# Designing a nanobody against a phosphoesterase

The most distinctive residue of this site is an arginine on a helix of the target, a phosphoesterase. It reaches the nanobody's framework, while the loops and strands around it meet the CDRs. No binder here has been made or tested, so both the structures and the binding effects are predictions.

Target sequence: MTRILVISDTHVREFRELPEGIQQAAREAEWVVHCGDFISLGVLDELRRLTPHFVGVFGNADPSTVRQQLSHQVTFELEGRKIAVIHPHWGGHPDGLEKELALRFPDADVILFGHTHEPCNLKLKGTLLLNPGQGYASFMVPASMAILTVGRSEVSGELLTLTA

Starting nanobody: QVQLVESGGGVVQAGGSLRLSCAASGSGFRLIIMAWYRQAPGNVRRLVAAISVERGKTNYEDSVRGRFTISRDNAENTVSLQMNSLKPEDTAIYYCNVTFYDLVRRSEGYSWGQGTQVTVSS

A model of the two together, with the target as the first chain:
């Protein structure tokens, strides 16, 4: 069983500006996935420094300095499971995005995604779709993160709402 | 870097068939996923079908399941969409999309074709 901290849409310039819960989780995590929209190198560089295994994708709000270091999407394997990470910045109709993502990655057991700023923990036809929500608090929208647990026979996600 | 050439669109009567083809060319990449999207007038672009290059696994949007067949030829870096039992609702611009690994930049990317029009008349 491997535990992965999943965050997205952090929209702050420096790591210390992240919610305390995210900072603590990142310092303790062996694996961190960021699903895009860092907006600066400050968060990206610190996550890479802090974690033994970091995976990131760029999002539509990311500057060229971030985009040059990351891919639009990443696929990788862990515990025999195929994991896709994407920031689906093409917009699309909000209704049906999760179904489209599940169709887009025929081999994926897990799809980690950002962009919508809305937490999602959903299984569609055996594929787990997990959006950690936004990694910062804004008016009426709290910060959140997710924990992905990957095993040989199962995968599961947990959404965690943060209070500051 | 990755260039996509689509073909096979056109005008057809309801109930008819068309076969779309898309060839990926260039160097320094490895294809991962090949897909077809479509965009009807006034609507957003939506996925129709996808196929994984390595395993050949396919997914279809519900409205085309059983009527459309996606296939690939890995030696030619080509994806095809066989469209049978066409309906007026299938009228759209169809776009080829590929997901690839860029061997030079060591990063994943994706690319779109220019689109090919399919028009199904009643």
């Amino acid at each position: 069983m491997t535990r992965i901290l999943v965050i997205s849409d952090t929209h702050v310039r420096e790591f210390r500006e992240l919610p305390e819960g995210i900072q603590q989780a990142a310092r303790e995590a062996e694996w961190v996935v960021h699903c895009g929209d860092f907006i600066s190198l400050g968060v990206l560089d610190e996550l890479r420094r802090l974690t033994p295994h970091f995976v990131g994708v760029f999002g539509n709000a990311d500057p060229s300095t971030v985009r040059q270091q990351l891919s639009h999407q990443v696929t990788f394997e862990l515990e025999g499971r195929k994991i896709a990470v994407i920031h689906p910045h093409w917009g699309g109709h909000p209704d049906g995005l999760e179904k489209e993502l599940a169709l887009r990655f025929p081999d994926a057991d897990v799809i980690l995604f950002g962009h919508t700023h809305e937490p999602c923990n959903l299984k569609l036809k055996g594929t787990l779709l997990l959006n950690p929500g936004q990694g910062y608090a804004s008016f009426m929208v709290p910060a959140s993160m997710a924990i992905l647990t990957v095993g040989r026979s199962e995968v599961s996600g947990e959404l965690l709402t943060l209070t500051a | 870097q990755v260039q996509l050439v689509e073909s096979g669109g056109g005008v057809v009567q309801a109930g008819g068939s068309l076969r779309l083809s898309c060839a990926a060319s260039g160097s320094g990449f490895r294809l991962i996923i090949m897909a077809w999207y479509r965009q009807a007038p006034g609507n957003v672009r939506r996925l129709v079908a996808a196929i994984s290059v390595e395993r050949g696994k396919t997914n279809y949007e519900d409205s085309v399941r059983g009527r459309f067949t996606i296939s690939r030829d890995n030696a030619e870096n080509t994806v095809s969409l066989q469209m049978n039992s066409l309906k007026p609702e299938d009228t759209a611009i169809y776009y080829c999309n590929v997901t690839f690994y860029d061997l030079v930049r060591r990063s994943e990317g994706y690319s779109w074709g220019q689109g090919t029009q399919v028009t199904v008349s009643s």

Numbering is sequential along each chain, with no antibody scheme applied. The arginine is target R104, which hydrogen bonds to binder Y37 and lies against binder L47. On one side, CDR2 covers target P106 and D107. On the other, CDR3 runs along the target from S71 to T75. Each step mutates the best design so far, which I call the reference.

## Step 1: I33S/T99S

For I33S/T99S, predicted target affinity is lower than the reference's. Binder I33, in CDR1, rests against target F105 and P106, and binder T99, in CDR3, against target Q73. With both serines in, there is no reliable model of the complex. Losing an isoleucine from a hydrophobic patch is a plausible cost, but the two mutations can't be judged separately. Neither is kept.

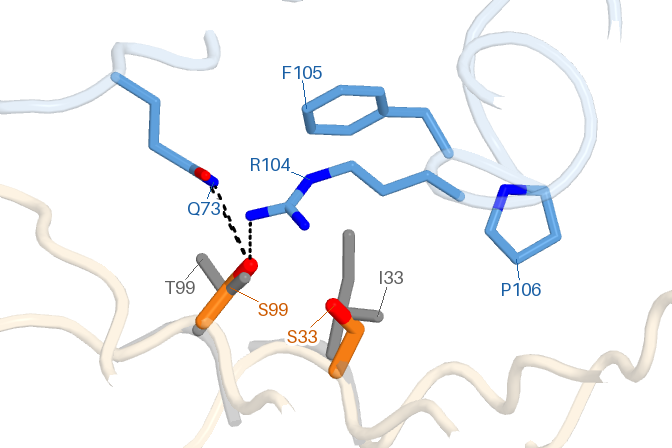
I33S and T99S near target Q73, R104, F105 and P106, with old side chains in gray, new ones in orange and target residues in blue. The close-ups each come from a single predicted structure, whose polar contacts are dashed; the text goes by what most predictions agree on, which may be fewer bonds.

## Step 2: T99I

Set T99I against the reference, and the predicted binding advantage goes to the reference. Isoleucine keeps threonine's branched shape but is larger and has no hydroxyl. Where T99 met target Q73, the variant gives no dependable binding geometry to inspect. Limited room is one possible reason, and threonine stays.

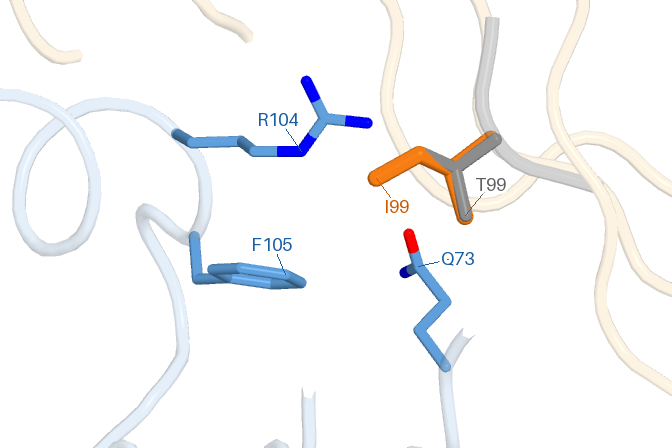
T99I beside target Q73, R104 and F105.

## Step 3: E54Q/E108Q

The E54Q/E108Q variant should bind the target far less tightly than the reference, according to the prediction. Binder E54, in CDR2, only grazes target K82. Binder E108, in CDR3, does much more: its backbone hydrogen bonds to target S71, it lies along Q73 and V74, and it hydrogen bonds to both the backbone and side chain of T75.

Glutamine removes the charge and turns an acceptor oxygen into a donor group, and the variant can't be placed on the target with confidence. I suspect the E108 network, though E54Q could contribute. Both glutamates stay.

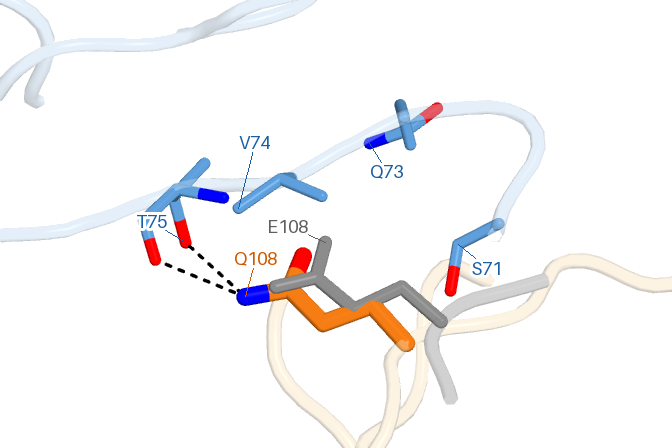
E108Q with target S71, Q73, V74 and T75.

## Step 4: S107L

With S107L in place, the target is predicted to be engaged far better than by the reference. The serine, in the binder's CDR3, just brushes target S71. Leucine reaches farther and settles against target Q69 and L70, where a helix gives way to a loop. The likely benefit is burial of nonpolar surface that serine is too short to cover. This variant becomes the reference.

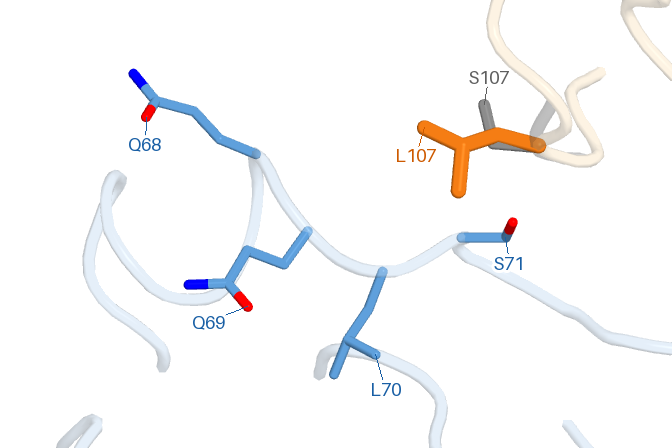
S107L with target Q68, Q69, L70 and S71.

## Step 5: K57W

I'd call K57W a heavy loser for predicted binding. Binder K57, in CDR2, lies over target P106 and D107, offering a flexible hydrocarbon stem to the proline and a positive tip near the aspartate. Tryptophan is rigid, bulky and neutral, and it leaves the binding mode unresolved. Either the shape or the missing charge could be responsible. The mutation is dropped.

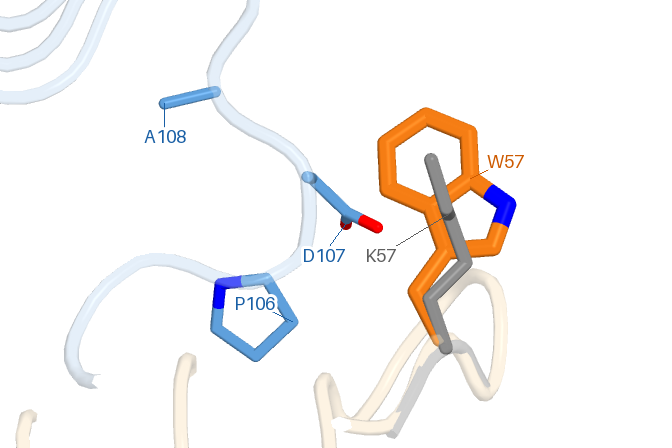
K57W near target P106, D107 and A108, with the variant laid onto the earlier design's pose.

## Step 6: Y110F

In silico, Y110F should leave affinity for the target about where it is. Binder Y110, in CDR3, hydrogen bonded to target H89 in the starting design, but in this reference it simply leans on target H72. Phenylalanine does the same, which suggests the hydroxyl adds little. Binder K57 also loses contact with target D107, at no evident cost. The reference is unchanged.

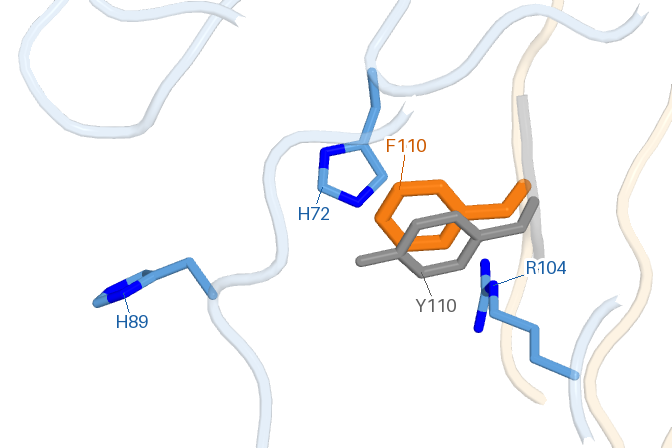
Y110F with target H72, H89 and R104.

## Step 7: K57R/L103E

For K57R/L103E, computed affinity comes out higher than the reference's. Binder R57 keeps the lysine's contacts with target P106 and D107 and adds a salt bridge to D107. Arginine's flat, charged end is well suited to pairing with a carboxylate.

Binder position 103, in CDR3, makes no lasting contact with the target as either leucine or glutamate. The salt bridge is therefore the visible explanation, but no variant isolates it. Both mutations go into the new reference.

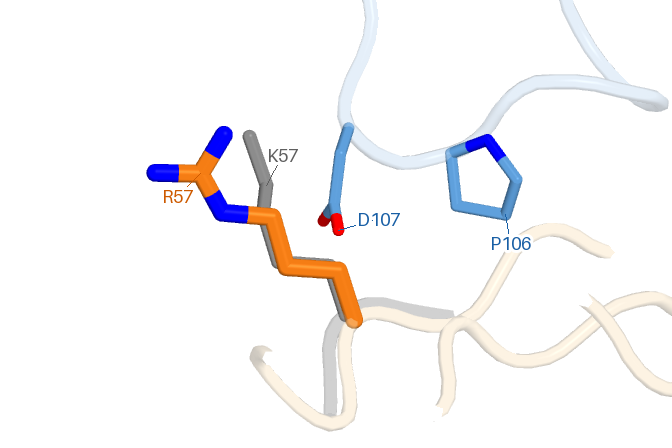
K57R with target P106 and D107.

## Step 8: I32F/R55K

Between I32F/R55K and the reference, the reference has the advantage in predicted binding. Binder position 32, in CDR1, skims target T75 with either side chain. Binder R55, in CDR2, lies against target K82 and D107, despite sharing K82's positive charge.

Lysine keeps the D107 contact but no longer sits against K82. The lost packing may outweigh any relief from repulsion, or the larger F32 may disturb its own loop. The pair is discarded.

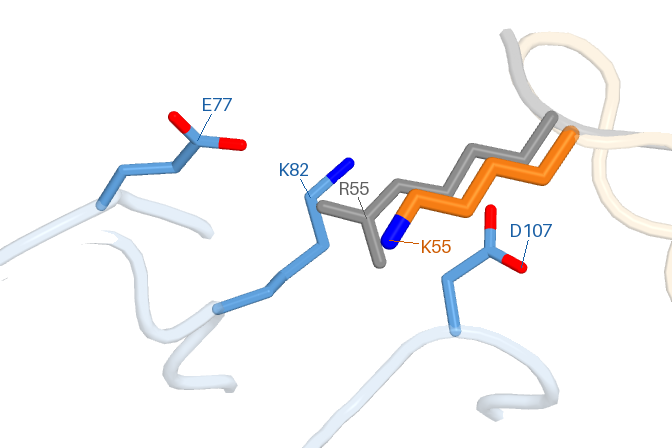
R55K with target E77, K82 and D107.

## Step 9: Y110F

On the reference that now carries K57R/L103E, the Y110F variant is expected to bind the target about as well as its parent. Both rings rest against target H72, so the ring again seems to supply the useful contact. With no gain, tyrosine stays.

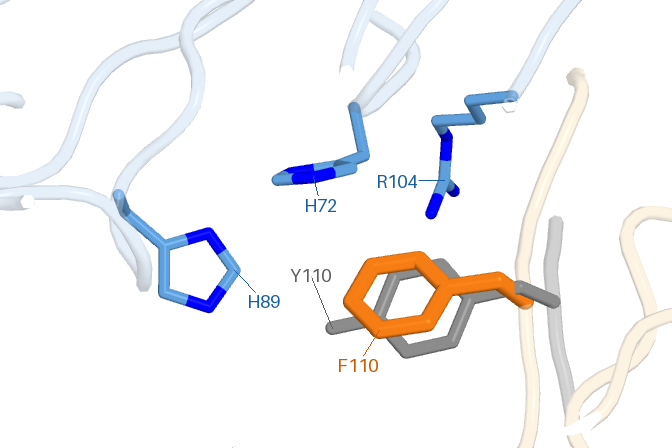
Y110F beside target H72, H89 and R104.

## Step 10: A50G

With A50G in place, the modelled engagement of the target is far worse than the reference's. The methyl group of binder A50, at the start of CDR2, sits against target P106. Glycine removes it, and no convincing complex emerges. An empty spot beside the proline, a more flexible binder strand, or both could explain so large an effect from so small a change. Alanine is retained.

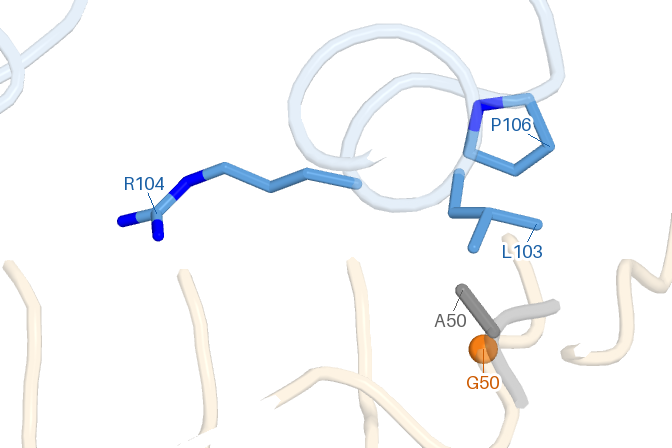
A50G with target L103, R104 and P106.

## Step 11: S52R/T99D

I'd call S52R/T99D a loser for predicted binding, and by a wide margin. Binder S52, in CDR2, hydrogen bonds to target D107, while binder T99 contacts target Q73. The variant's position on the target is uncertain.

Arginine might seem a natural partner for D107, but it may not fit where a serine does. Aspartate at 99 could also pay for burying a charge. Either might account for the result, and neither is carried forward.

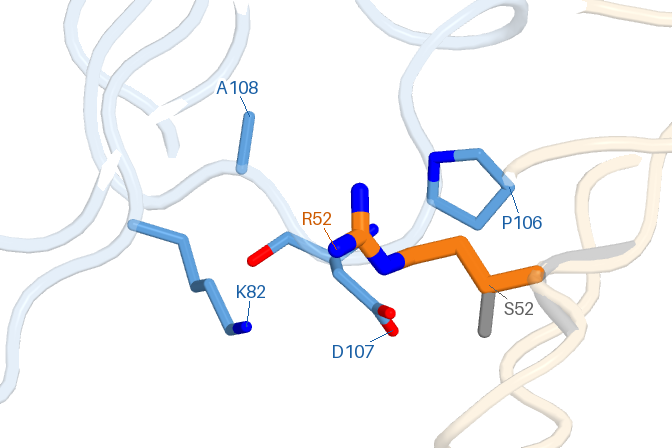
S52R near target K82, P106, D107 and A108, with the variant laid onto the earlier design's pose.

## Step 12: T99A

In silico, T99A should raise affinity for the target. Binder A99 makes only light contact with target Q73 and R104, less with Q73 than threonine did, so the gains appear elsewhere. Binder A50 now meets target R104, binder N97 hydrogen bonds to that arginine, and binder E108 forms a backbone-to-backbone hydrogen bond with target H72.

My reading is that a small, nonpolar side chain lets the surfaces settle together. That fits the setback with isoleucine and is compatible with the serine and aspartate variants, although each of those had a second mutation. T99A joins the reference.

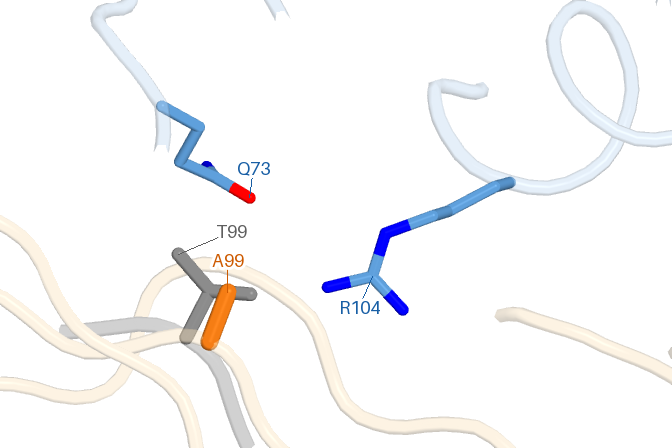
T99A with target Q73 and R104.

## Step 13: F100Y

For F100Y, predicted affinity falls below the reference's. Binder position 100, in CDR3, has no consistent contact with the target before or after the hydroxyl is added, so the contacts don't explain the loss. Phenylalanine stays.

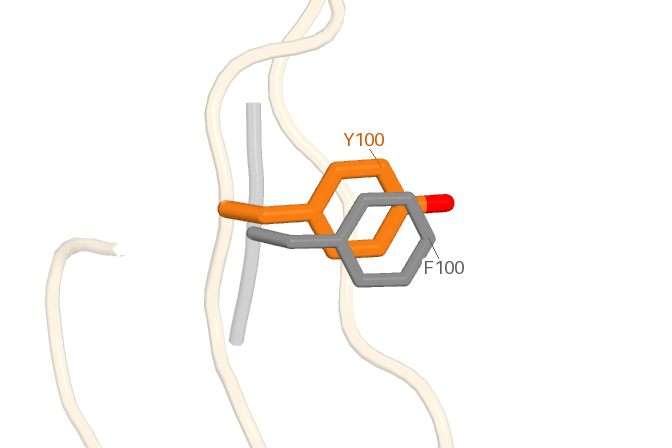
F100Y, with no target residue close enough to be drawn.

## Step 14: S52D/Y110F

Compare S52D/Y110F with the reference, and predicted binding strongly favors the reference. Binder S52 lies against target P106 and hydrogen bonds to D107, while binder Y110 now touches both target H72 and W90. The variant yields no trustworthy arrangement of the two proteins.

Aspartate at 52 would replace a hydrogen bond donor with a negative charge next to D107. Since Y110F was neutral on earlier references, S52D is the likelier cause. The pair is not kept.

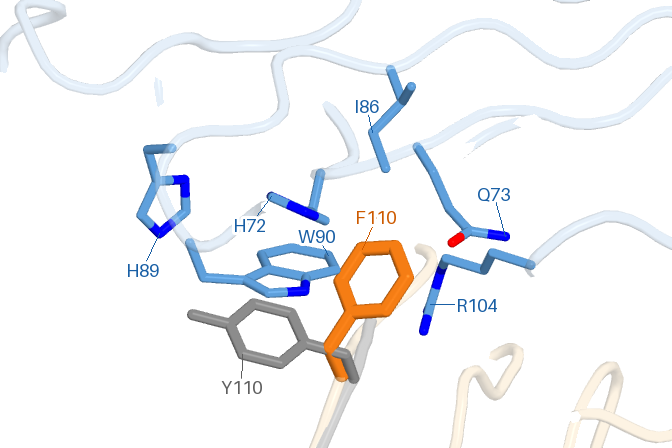
Y110F near target H72, Q73, H89, W90 and R104, with the variant laid onto the earlier design's pose.

## Step 15: Y110F

The Y110F variant is predicted to bind about as tightly as the current reference. Phenylalanine preserves tyrosine's contacts with target H72 and W90, and binder L107 regains contact with target Q69. Because this is the same reference as in step 14, the result points to S52D as the source of that loss. The reference keeps Y110.

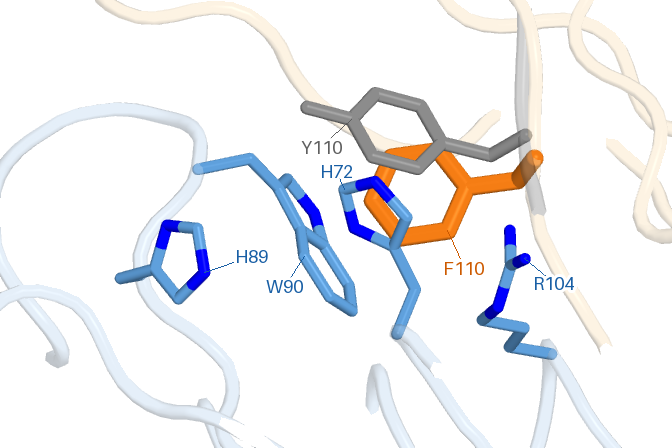
Y110F with target H72, H89, W90 and R104.

## Step 16: T58A

With T58A in place, the target should be engaged about as well as by the reference in the model. Binder position 58, in CDR2, makes no sustained target contact as threonine or alanine. A hydrogen bond appears between binder Y110 and target H72, but it brings no clear benefit. T58A is not adopted.

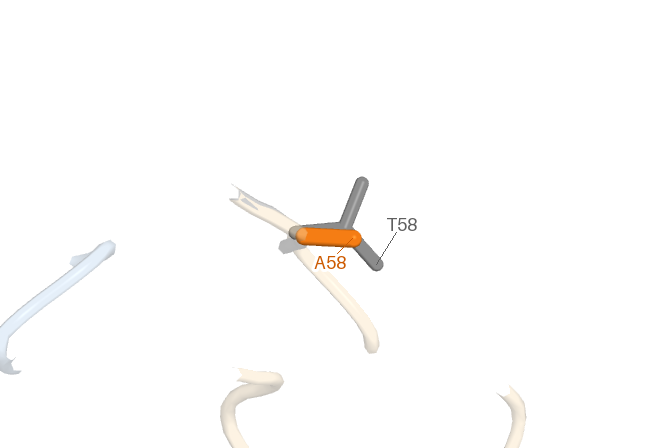
T58A, with no target residue near enough to be drawn.

## The resulting design

The best design is the one from step 12, carrying K57R/T99A/L103E/S107L. It is predicted to bind far better than the starting nanobody, and its interface is modelled with confidence.

Final nanobody: QVQLVESGGGVVQAGGSLRLSCAASGSGFRLIIMAWYRQAPGNVRRLVAAISVERGRTNYEDSVRGRFTISRDNAENTVSLQMNSLKPEDTAIYYCNVAFYDEVRRLEGYSWGQGTQVTVSS

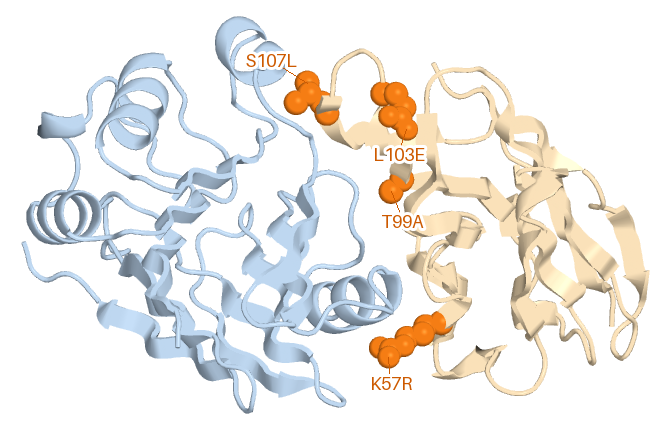
The whole final complex, with the target in pale blue, the binder in pale orange and the side chains that differ from the start as orange spheres.

## What this target wants from a binder

Around target R104, the predictions favor a close fit. Binder Y37 and N97 supply hydrogen bonds, while L47 and A50 supply nonpolar contact. Alanine is the best residue tried at binder position 99. Avoid isoleucine there and glycine at 50.

At target F105, P106 and D107, the favored design has hydrophobic I33, a small hydrogen bond donor at 52 and a long, positive side chain at 57. Arginine at 57 came in alongside L103E, and its salt bridge is absent from the final model, so its own contribution is uncertain. Avoid tryptophan at 57 and aspartate at 52, and be wary of arginine at 52. Nearby, binder E54 forms a salt bridge with target K82, and binder N59, never varied, hydrogen bonds to the backbone of target A102 and L103.

Along target L70 to T75, the predictions favor leucine at binder position 107, the largest gain of any step, and keeping E108 with its hydrogen bond network. At binder position 110, either tyrosine or phenylalanine suits target H72 and W90. Keep binder F100 as well, since tyrosine lowers predicted binding even without a steady contact to the target.